# A minibinder on the surface of a DUF806 protein

The surface this binder covers is made of a helix and the neighboring strands and loop of a DUF806 family protein from Fructobacillus sp. CRL 2054. The binder, 71 residues long, lays its second helix across that patch.

Target sequence: MTALSNLYGLLDGHFDWVDNTYIKAIPDDAPNNSTFIFMRDSTQQLKDFGSNAFRSMQYDLEIQIYYSTESELDYDSVELNLMRFLISNGYVIETVRGRIQDPDTAQDYQTIIVGKTERGI

Starting binder: SRYRLSVEIEGADPGSEPYRELARAAADLAAAPEGERQEAKQRFDRARLMLLLSLPPDVDPSVSERYEEIN

Predicted starting complex, target first:
Amino acid sequence: MTALSNLYGLLDGHFDWVDNTYIKAIPDDAPNNSTFIFMRDSTQQLKDFGSNAFRSMQYDLEIQIYYSTESELDYDSVELNLMRFLISNGYVIETVRGRIQDPDTAQDYQTIIVGKTERGI
Amino acid sequence: SRYRLSVEIEGADPGSEPYRELARAAADLAAAPEGERQEAKQRFDRARLMLLLSLPPDVDPSVSERYEEIN
């Protein structure tokens, strides 16, 4: 059981406003008139830059929310609900990148990086 | 022309760091040259979201944003 699969199991089918949930890759045929969540392992980050023996790695998860080009959702409201849900399930919100538009699909999307401090996953 | 972005959020502590960051982001967005406006807006939207996240979940804050041209 991996950290990514645990997050997928938590989010898949949980929110009514999410049409699909994907891991590792967005399908080539994912319609841009759908709202979906995509998640993958994030880039590892070293925590102790001043240590000559630093080898500890922090594994984080990346969550992207893609909104339908036809979306009428209140983005702040649904994103707050998502982040509060993750916090209540033991995740830490490490980064919120801010929404931008994907030039290929014209969908707005948000990127959130989360971490969980559990050692055993 | 120059612009001012005023943001008011009921229920938020104006002395808090999230509120101060939102105020900074609003000022930067209002002052941003055209080539920097997208990044400034991304920062502003993120700051608003982070402030809203910092509030208790049972608070329903009223957000008022005014974007005004000034000379």

Every structure and binding effect here, however plausible, is computed rather than measured. Each step swaps residues in the baseline, the best binder so far. All residues discussed with numbers above 71 belong to the target, and the rest to the binder.

## Helix 2 and the loop that follows

Problem: What happens when arginine 48, in helix 2, goes to alanine?

Solution: The swap is predicted to impair binding severely, leaving no reliable model of the complex. Arg48 forms a salt bridge with target Asp76, though it also lies near the positive Arg99. Alanine cannot make that bridge, which probably explains the loss.

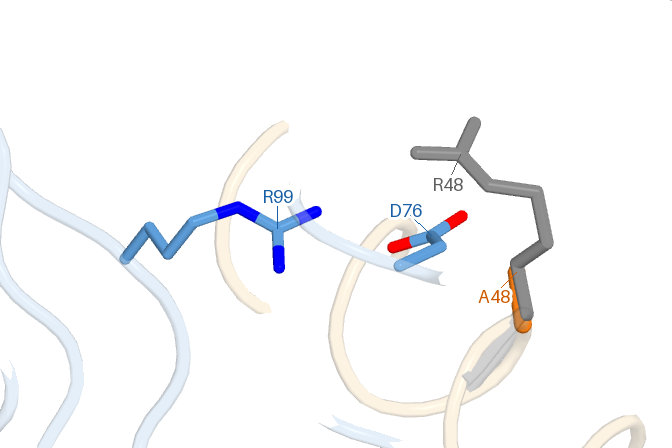
Arginine 48 to alanine, overlaid on the baseline pose near Asp76 and Arg99, with the old side chain gray, the new one orange and target residues blue. The close-ups each come from a single predicted structure, whose polar contacts are dashed; the description keeps to bonds found in a majority of the models.

Problem: In the loop, what of proline 56 to tryptophan with proline 57 to tyrosine?

Solution: The pair is computed to be unfavorable, and the binder's placement becomes uncertain. Pro57 rests against target Arg84, while Pro56 only grazes it. Added bulk or lost rigidity could be responsible, at either position.

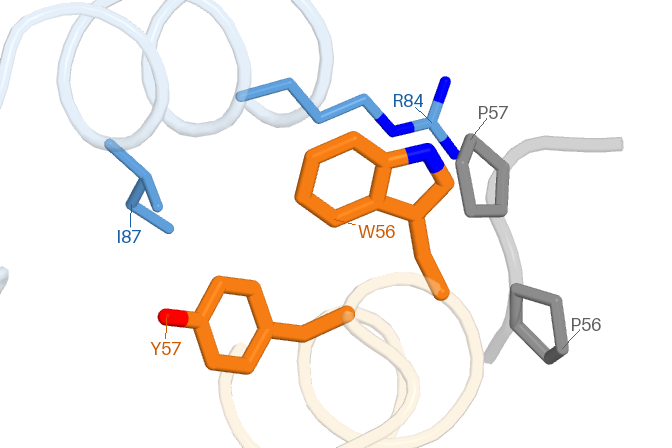
Proline 56 to tryptophan and proline 57 to tyrosine, with target Arg84 and Ile87.

Problem: Back in helix 2, how does aspartate 45 to serine fare alongside leucine 49 to methionine?

Solution: Together they are predicted to improve binding greatly, and both enter the baseline. Asp45 hardly reaches target Arg99, whereas serine lies against it and hydrogen-bonds to its backbone. Met49 covers the same target residues as leucine: Asp76, Glu79, Leu80 and Met83. Gln42 also gains contact with Arg99, and Leu53 with Ile93. The helix seems to sit more snugly, but neither swap can claim the credit alone.

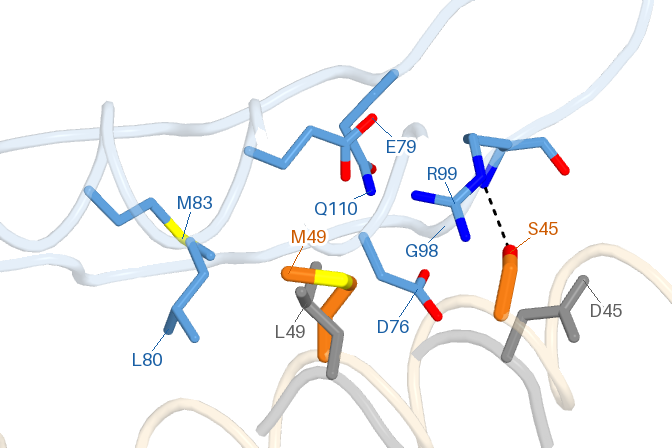
Aspartate 45 to serine and leucine 49 to methionine, with target residues including Leu80, Met83 and Arg99.

## Opposite the target's loop

Problem: What follows from glutamine 42 to glycine?

Solution: This is predicted to impair binding. Gln42 hydrogen-bonds to the backbone of target Arg97 and Gly98 and lies along Gly98, Arg99 and Ile100. Glycine only skims that stretch. A new bond from Arg46 to the Val96 backbone and contact between Leu53 and Ile87 apparently fail to compensate.

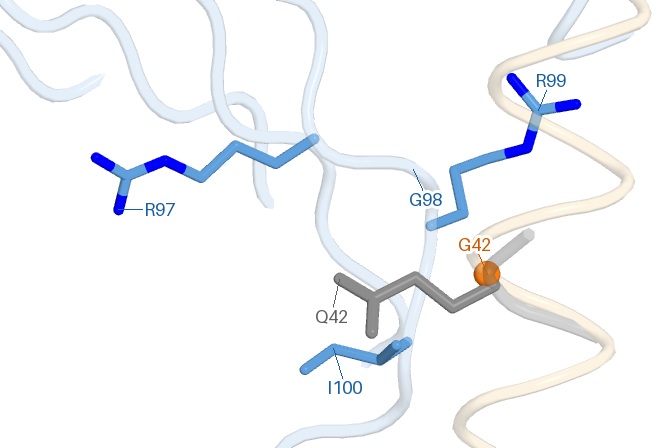
Glutamine 42 to glycine, with target Arg97 through Ile100.

Problem: One turn along, how about arginine 46 to isoleucine?

Solution: The swap is computed to be highly unfavorable, with no dependable docked structure. Arg46 leans on target Val96 and Arg97. A shorter, branched side chain may lack the reach or flexibility to do so, and the charge is gone too.

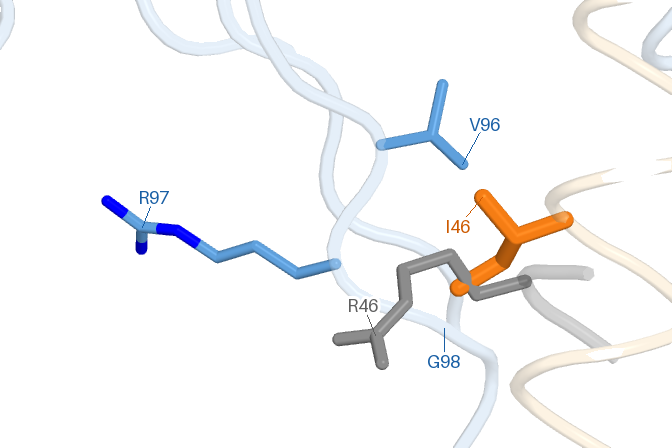
Arginine 46 to isoleucine, with target Val96, Arg97 and Gly98.

Problem: Suppose serine 45 returns to aspartate while isoleucine 70, in strand 2, goes to valine?

Solution: The combination is predicted to impair binding. Asp45 keeps the hydrogen bond to the target's Arg99 backbone but rests on Gly98 instead. Gln42 loses contact with Arg99 and Arg46 with Arg97, though Leu53 reaches Ile87. Position 70 makes no lasting target contact either way, so serine looks the better fit, although the valine could contribute.

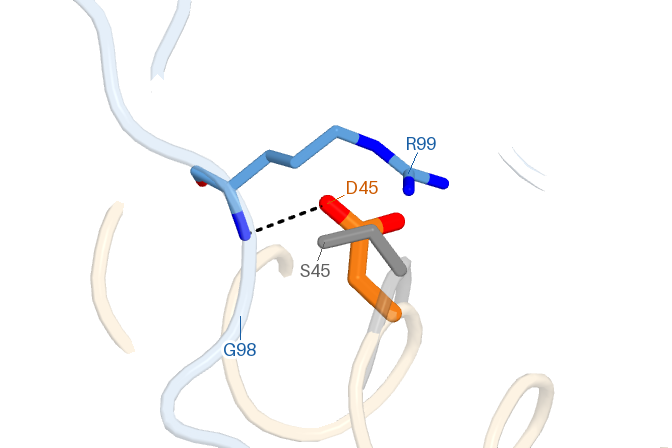
Serine 45 to aspartate, with target Gly98 and Arg99.

## Along the face of helix 2

Problem: What comes of leucine 53 to glutamine, in the helix, with proline 57 to glutamate, in the loop?

Solution: These swaps are predicted to impair binding sharply, and no trustworthy pose emerges. Leu53 sits on the target's hydrophobic Leu80, Met83 and Ile93, while Pro57 now just brushes Arg84. A polar amide on that greasy patch is the likelier culprit, but the effects are not separated.

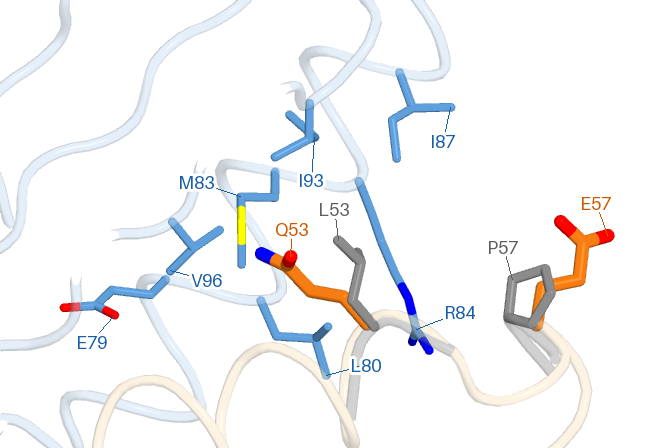
Leucine 53 to glutamine and proline 57 to glutamate, overlaid on the baseline pose near target Leu80, Met83, Arg84 and Ile93.

Problem: How does the design respond to serine 45 to leucine?

Solution: The change is computed to be strongly unfavorable, and the complex cannot be modelled with confidence. Leucine has no hydroxyl to replace serine's bond to the target's Arg99 backbone, and its bulk may crowd the loop.

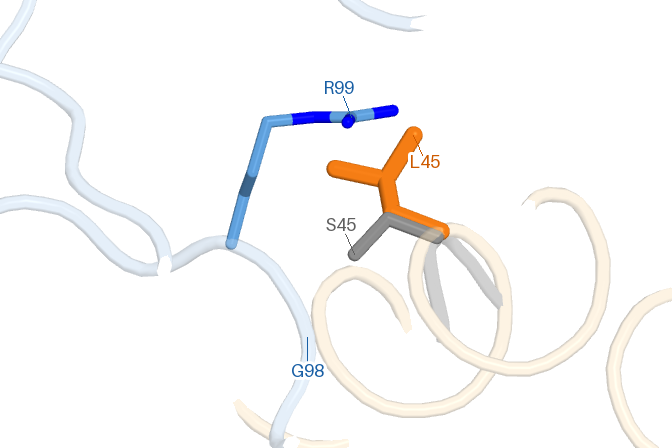
Serine 45 to leucine, overlaid on the baseline pose near target Gly98 and Arg99.

Problem: And leucine 52 to aspartate?

Solution: This swap is predicted to impair binding badly, leaving the pose unresolved. Leu52 touches target Asp76 and Leu80, and its backbone hydrogen-bonds to Arg84. Aspartate would remove hydrophobic cover from Leu80 and bring a negative charge toward Asp76, both plausible costs.

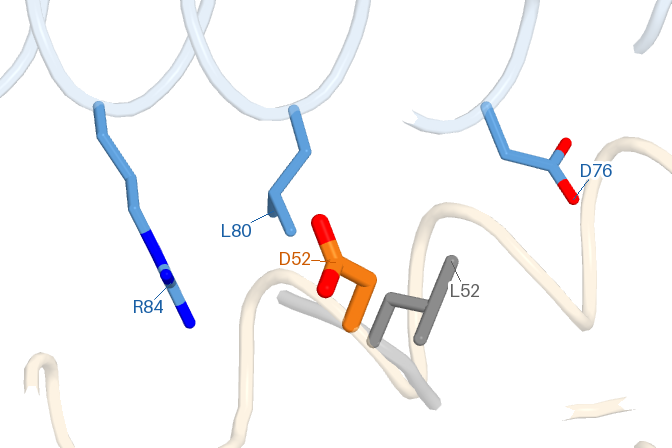
Leucine 52 to aspartate, overlaid on the baseline pose near target Asp76, Leu80 and Arg84.

Problem: What if glutamine 42 goes to methionine and leucine 53 to valine?

Solution: The pair is computed to be very unfavorable, with no convincing placement. Methionine lacks the amide that bonds to the backbone of target Arg97 and Gly98. Valine may be too short to span Leu80, Met83 and Ile93. Either loss could account for the result.

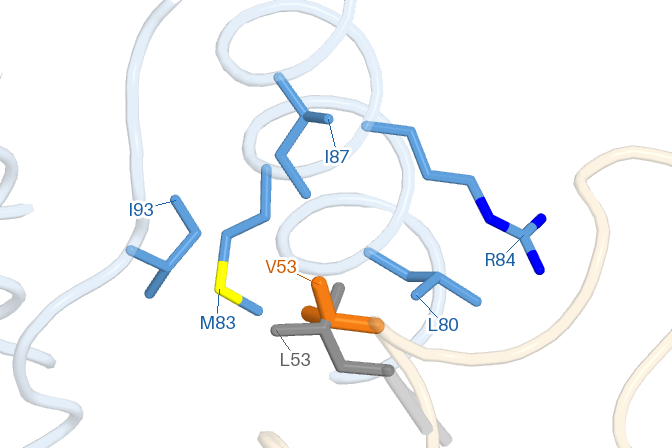
Leucine 53 to valine, with target residues including Leu80, Met83 and Ile93.

Problem: What does arginine 46 to lysine do?

Solution: Predicted binding is essentially unchanged, so the baseline keeps arginine. Lysine lies on target Val96 and Arg97 just as arginine does. Set beside the isoleucine result, this suggests that a long, flexible, positive side chain suffices.

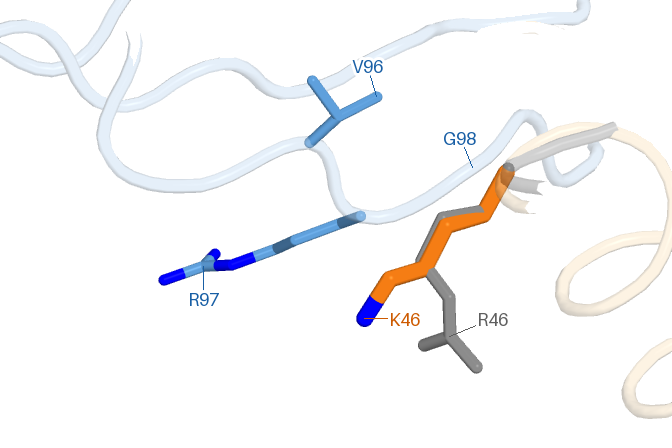
Arginine 46 to lysine, with target Val96, Arg97 and Gly98.

Problem: And arginine 48 to lysine?

Solution: This one is predicted to improve binding and joins the baseline. Lys48 keeps the salt bridge to target Asp76 and now also nestles against it, still near Arg99. Leu52 loses contact with Asp76, and the backbone bonds to Arg84 shift from Leu52 and Leu55 to Val59. Glu65 comes near the like-charged Asp76. A closer fit at the salt bridge may outweigh these costs.

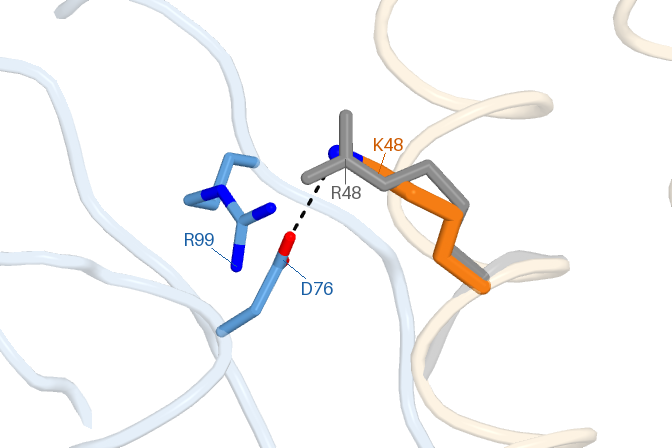
Arginine 48 to lysine, with target Asp76 and Arg99.

## The binder's strands and the contacts with the target's helix

Problem: In strand 1, what is the effect of isoleucine 9 to valine?

Solution: The swap is computed to be favorable and is carried forward. Neither side chain has a stable contact with the target, though the backbone of Pro57 gains a hydrogen bond to Arg84. A subtle adjustment of the binder's fold is possible, but the contacts do not establish a cause.

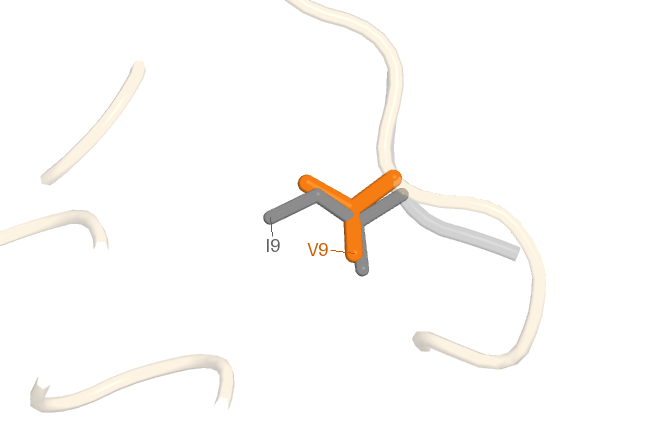
Isoleucine 9 to valine, with no target residue near enough to be drawn.

Problem: In helix 2, how does lysine 48 to histidine turn out?

Solution: It is predicted to impair binding heavily, and no credible pose is found. Histidine is shorter and mostly uncharged at neutral pH, so it probably cannot sustain the salt bridge with target Asp76. That reading also fits alanine.

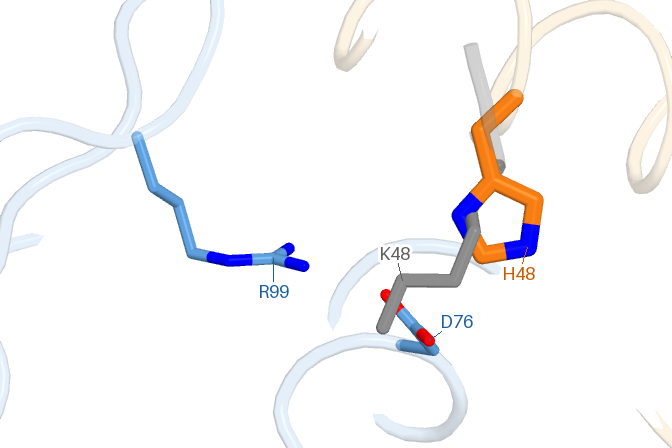
Lysine 48 to histidine, with target Asp76 and Arg99.

Problem: What about leucine 52 to isoleucine?

Solution: The result is computed to be highly unfavorable, and the docking becomes unreliable. Leu52 rests on target Leu80. Isoleucine is similarly hydrophobic but branches nearer the backbone, which may spoil the fit or strain the helix. Shape appears to matter as well as greasiness.

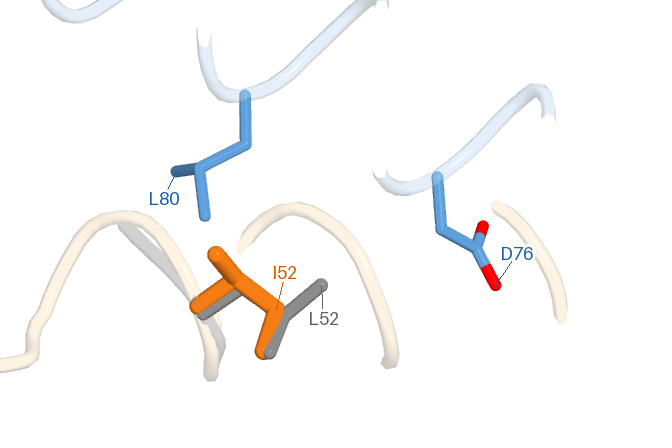
Leucine 52 to isoleucine, overlaid on the baseline pose near target Asp76 and Leu80.

Problem: Next door, what of leucine 53 to lysine?

Solution: Lysine is predicted to impair binding severely, with the binder's position left in doubt. Leu53 covers target Met83 and Ile93, where a charge would probably find no partner. This single swap supports the suspicion that position 53 contributed to the losses with glutamine and valine.

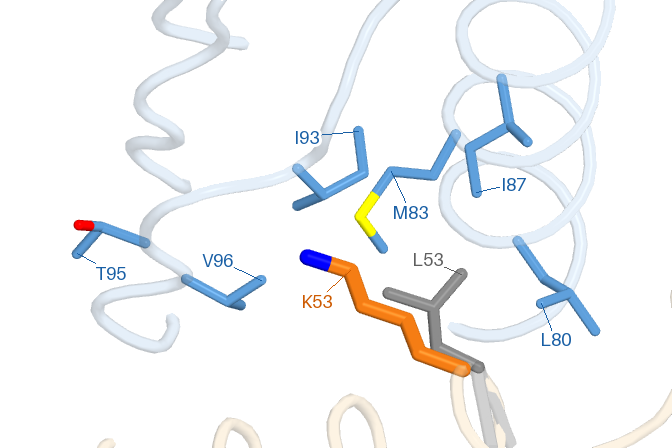
Leucine 53 to lysine, overlaid on the baseline pose near target residues including Met83, Ile87 and Ile93.

Problem: What results from leucine 55 to isoleucine, in the loop, with glutamate 65 to glycine, in strand 2?

Solution: The two are computed to be strongly unfavorable. Leu55 hardly meets target Arg84, whereas the Ile55 backbone hydrogen-bonds to it, as does that of Leu52. Pro57 now rests on Arg84, but the backbone bonds from Pro56, Pro57 and Val59 disappear. Glycine removes a like charge near Asp76, yet may loosen the strand. The blame cannot be assigned to either swap.

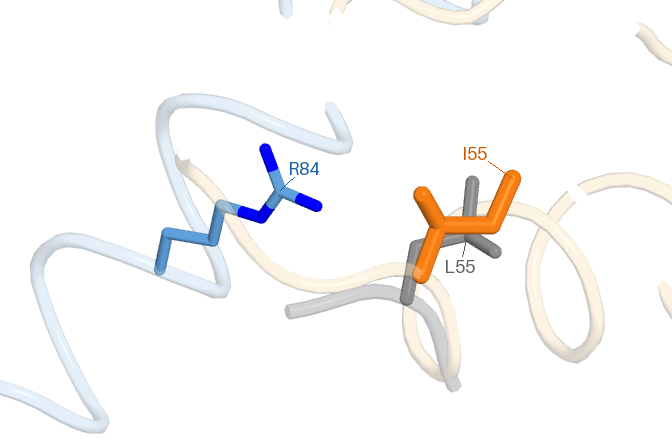
Leucine 55 to isoleucine, with target Arg84.

## What the target wants

The best design carries isoleucine 9 to valine, aspartate 45 to serine, arginine 48 to lysine and leucine 49 to methionine. Its modelled interface is confident, and these swaps together are predicted to improve binding greatly over the start.

Final binder: SRYRLSVEVEGADPGSEPYRELARAAADLAAAPEGERQEAKQRFSRAKMMLLLSLPPDVDPSVSERYEEIN

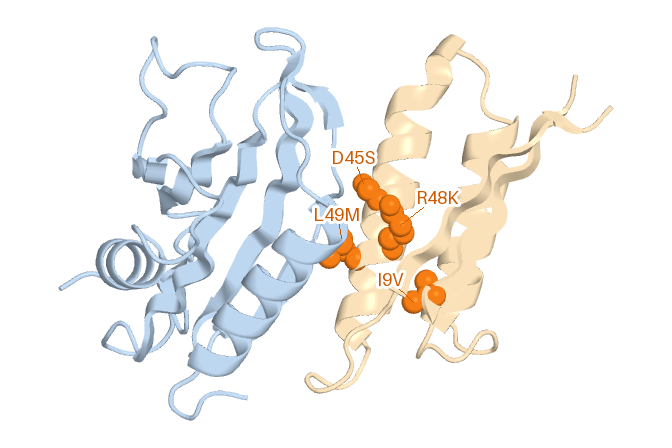
The final complex, with the target pale blue, the binder pale orange and side chains that differ from the start as orange spheres.

Along the target's Val96 to Ile100 stretch, the predictions favor backbone hydrogen bonding from the binder's Gln42 and a small, polar Ser45, with a long arginine or lysine at 46. Opposite target Asp76, they favor a positive charge at 48, lysine over arginine. The hydrophobic patch of Leu80, Met83 and Ile93 is best covered by Met49, Leu52 and Leu53, while the binder's Pro56, Pro57 and Val59 offer their backbone to target Arg84. Away from the interface, valine is preferred at 9.

The predictions argue against glycine at 42, bulk at 45, a short or neutral side chain at 48, charge at 52 or 53, isoleucine at 46 or 52, and replacing both loop prolines with aromatic residues.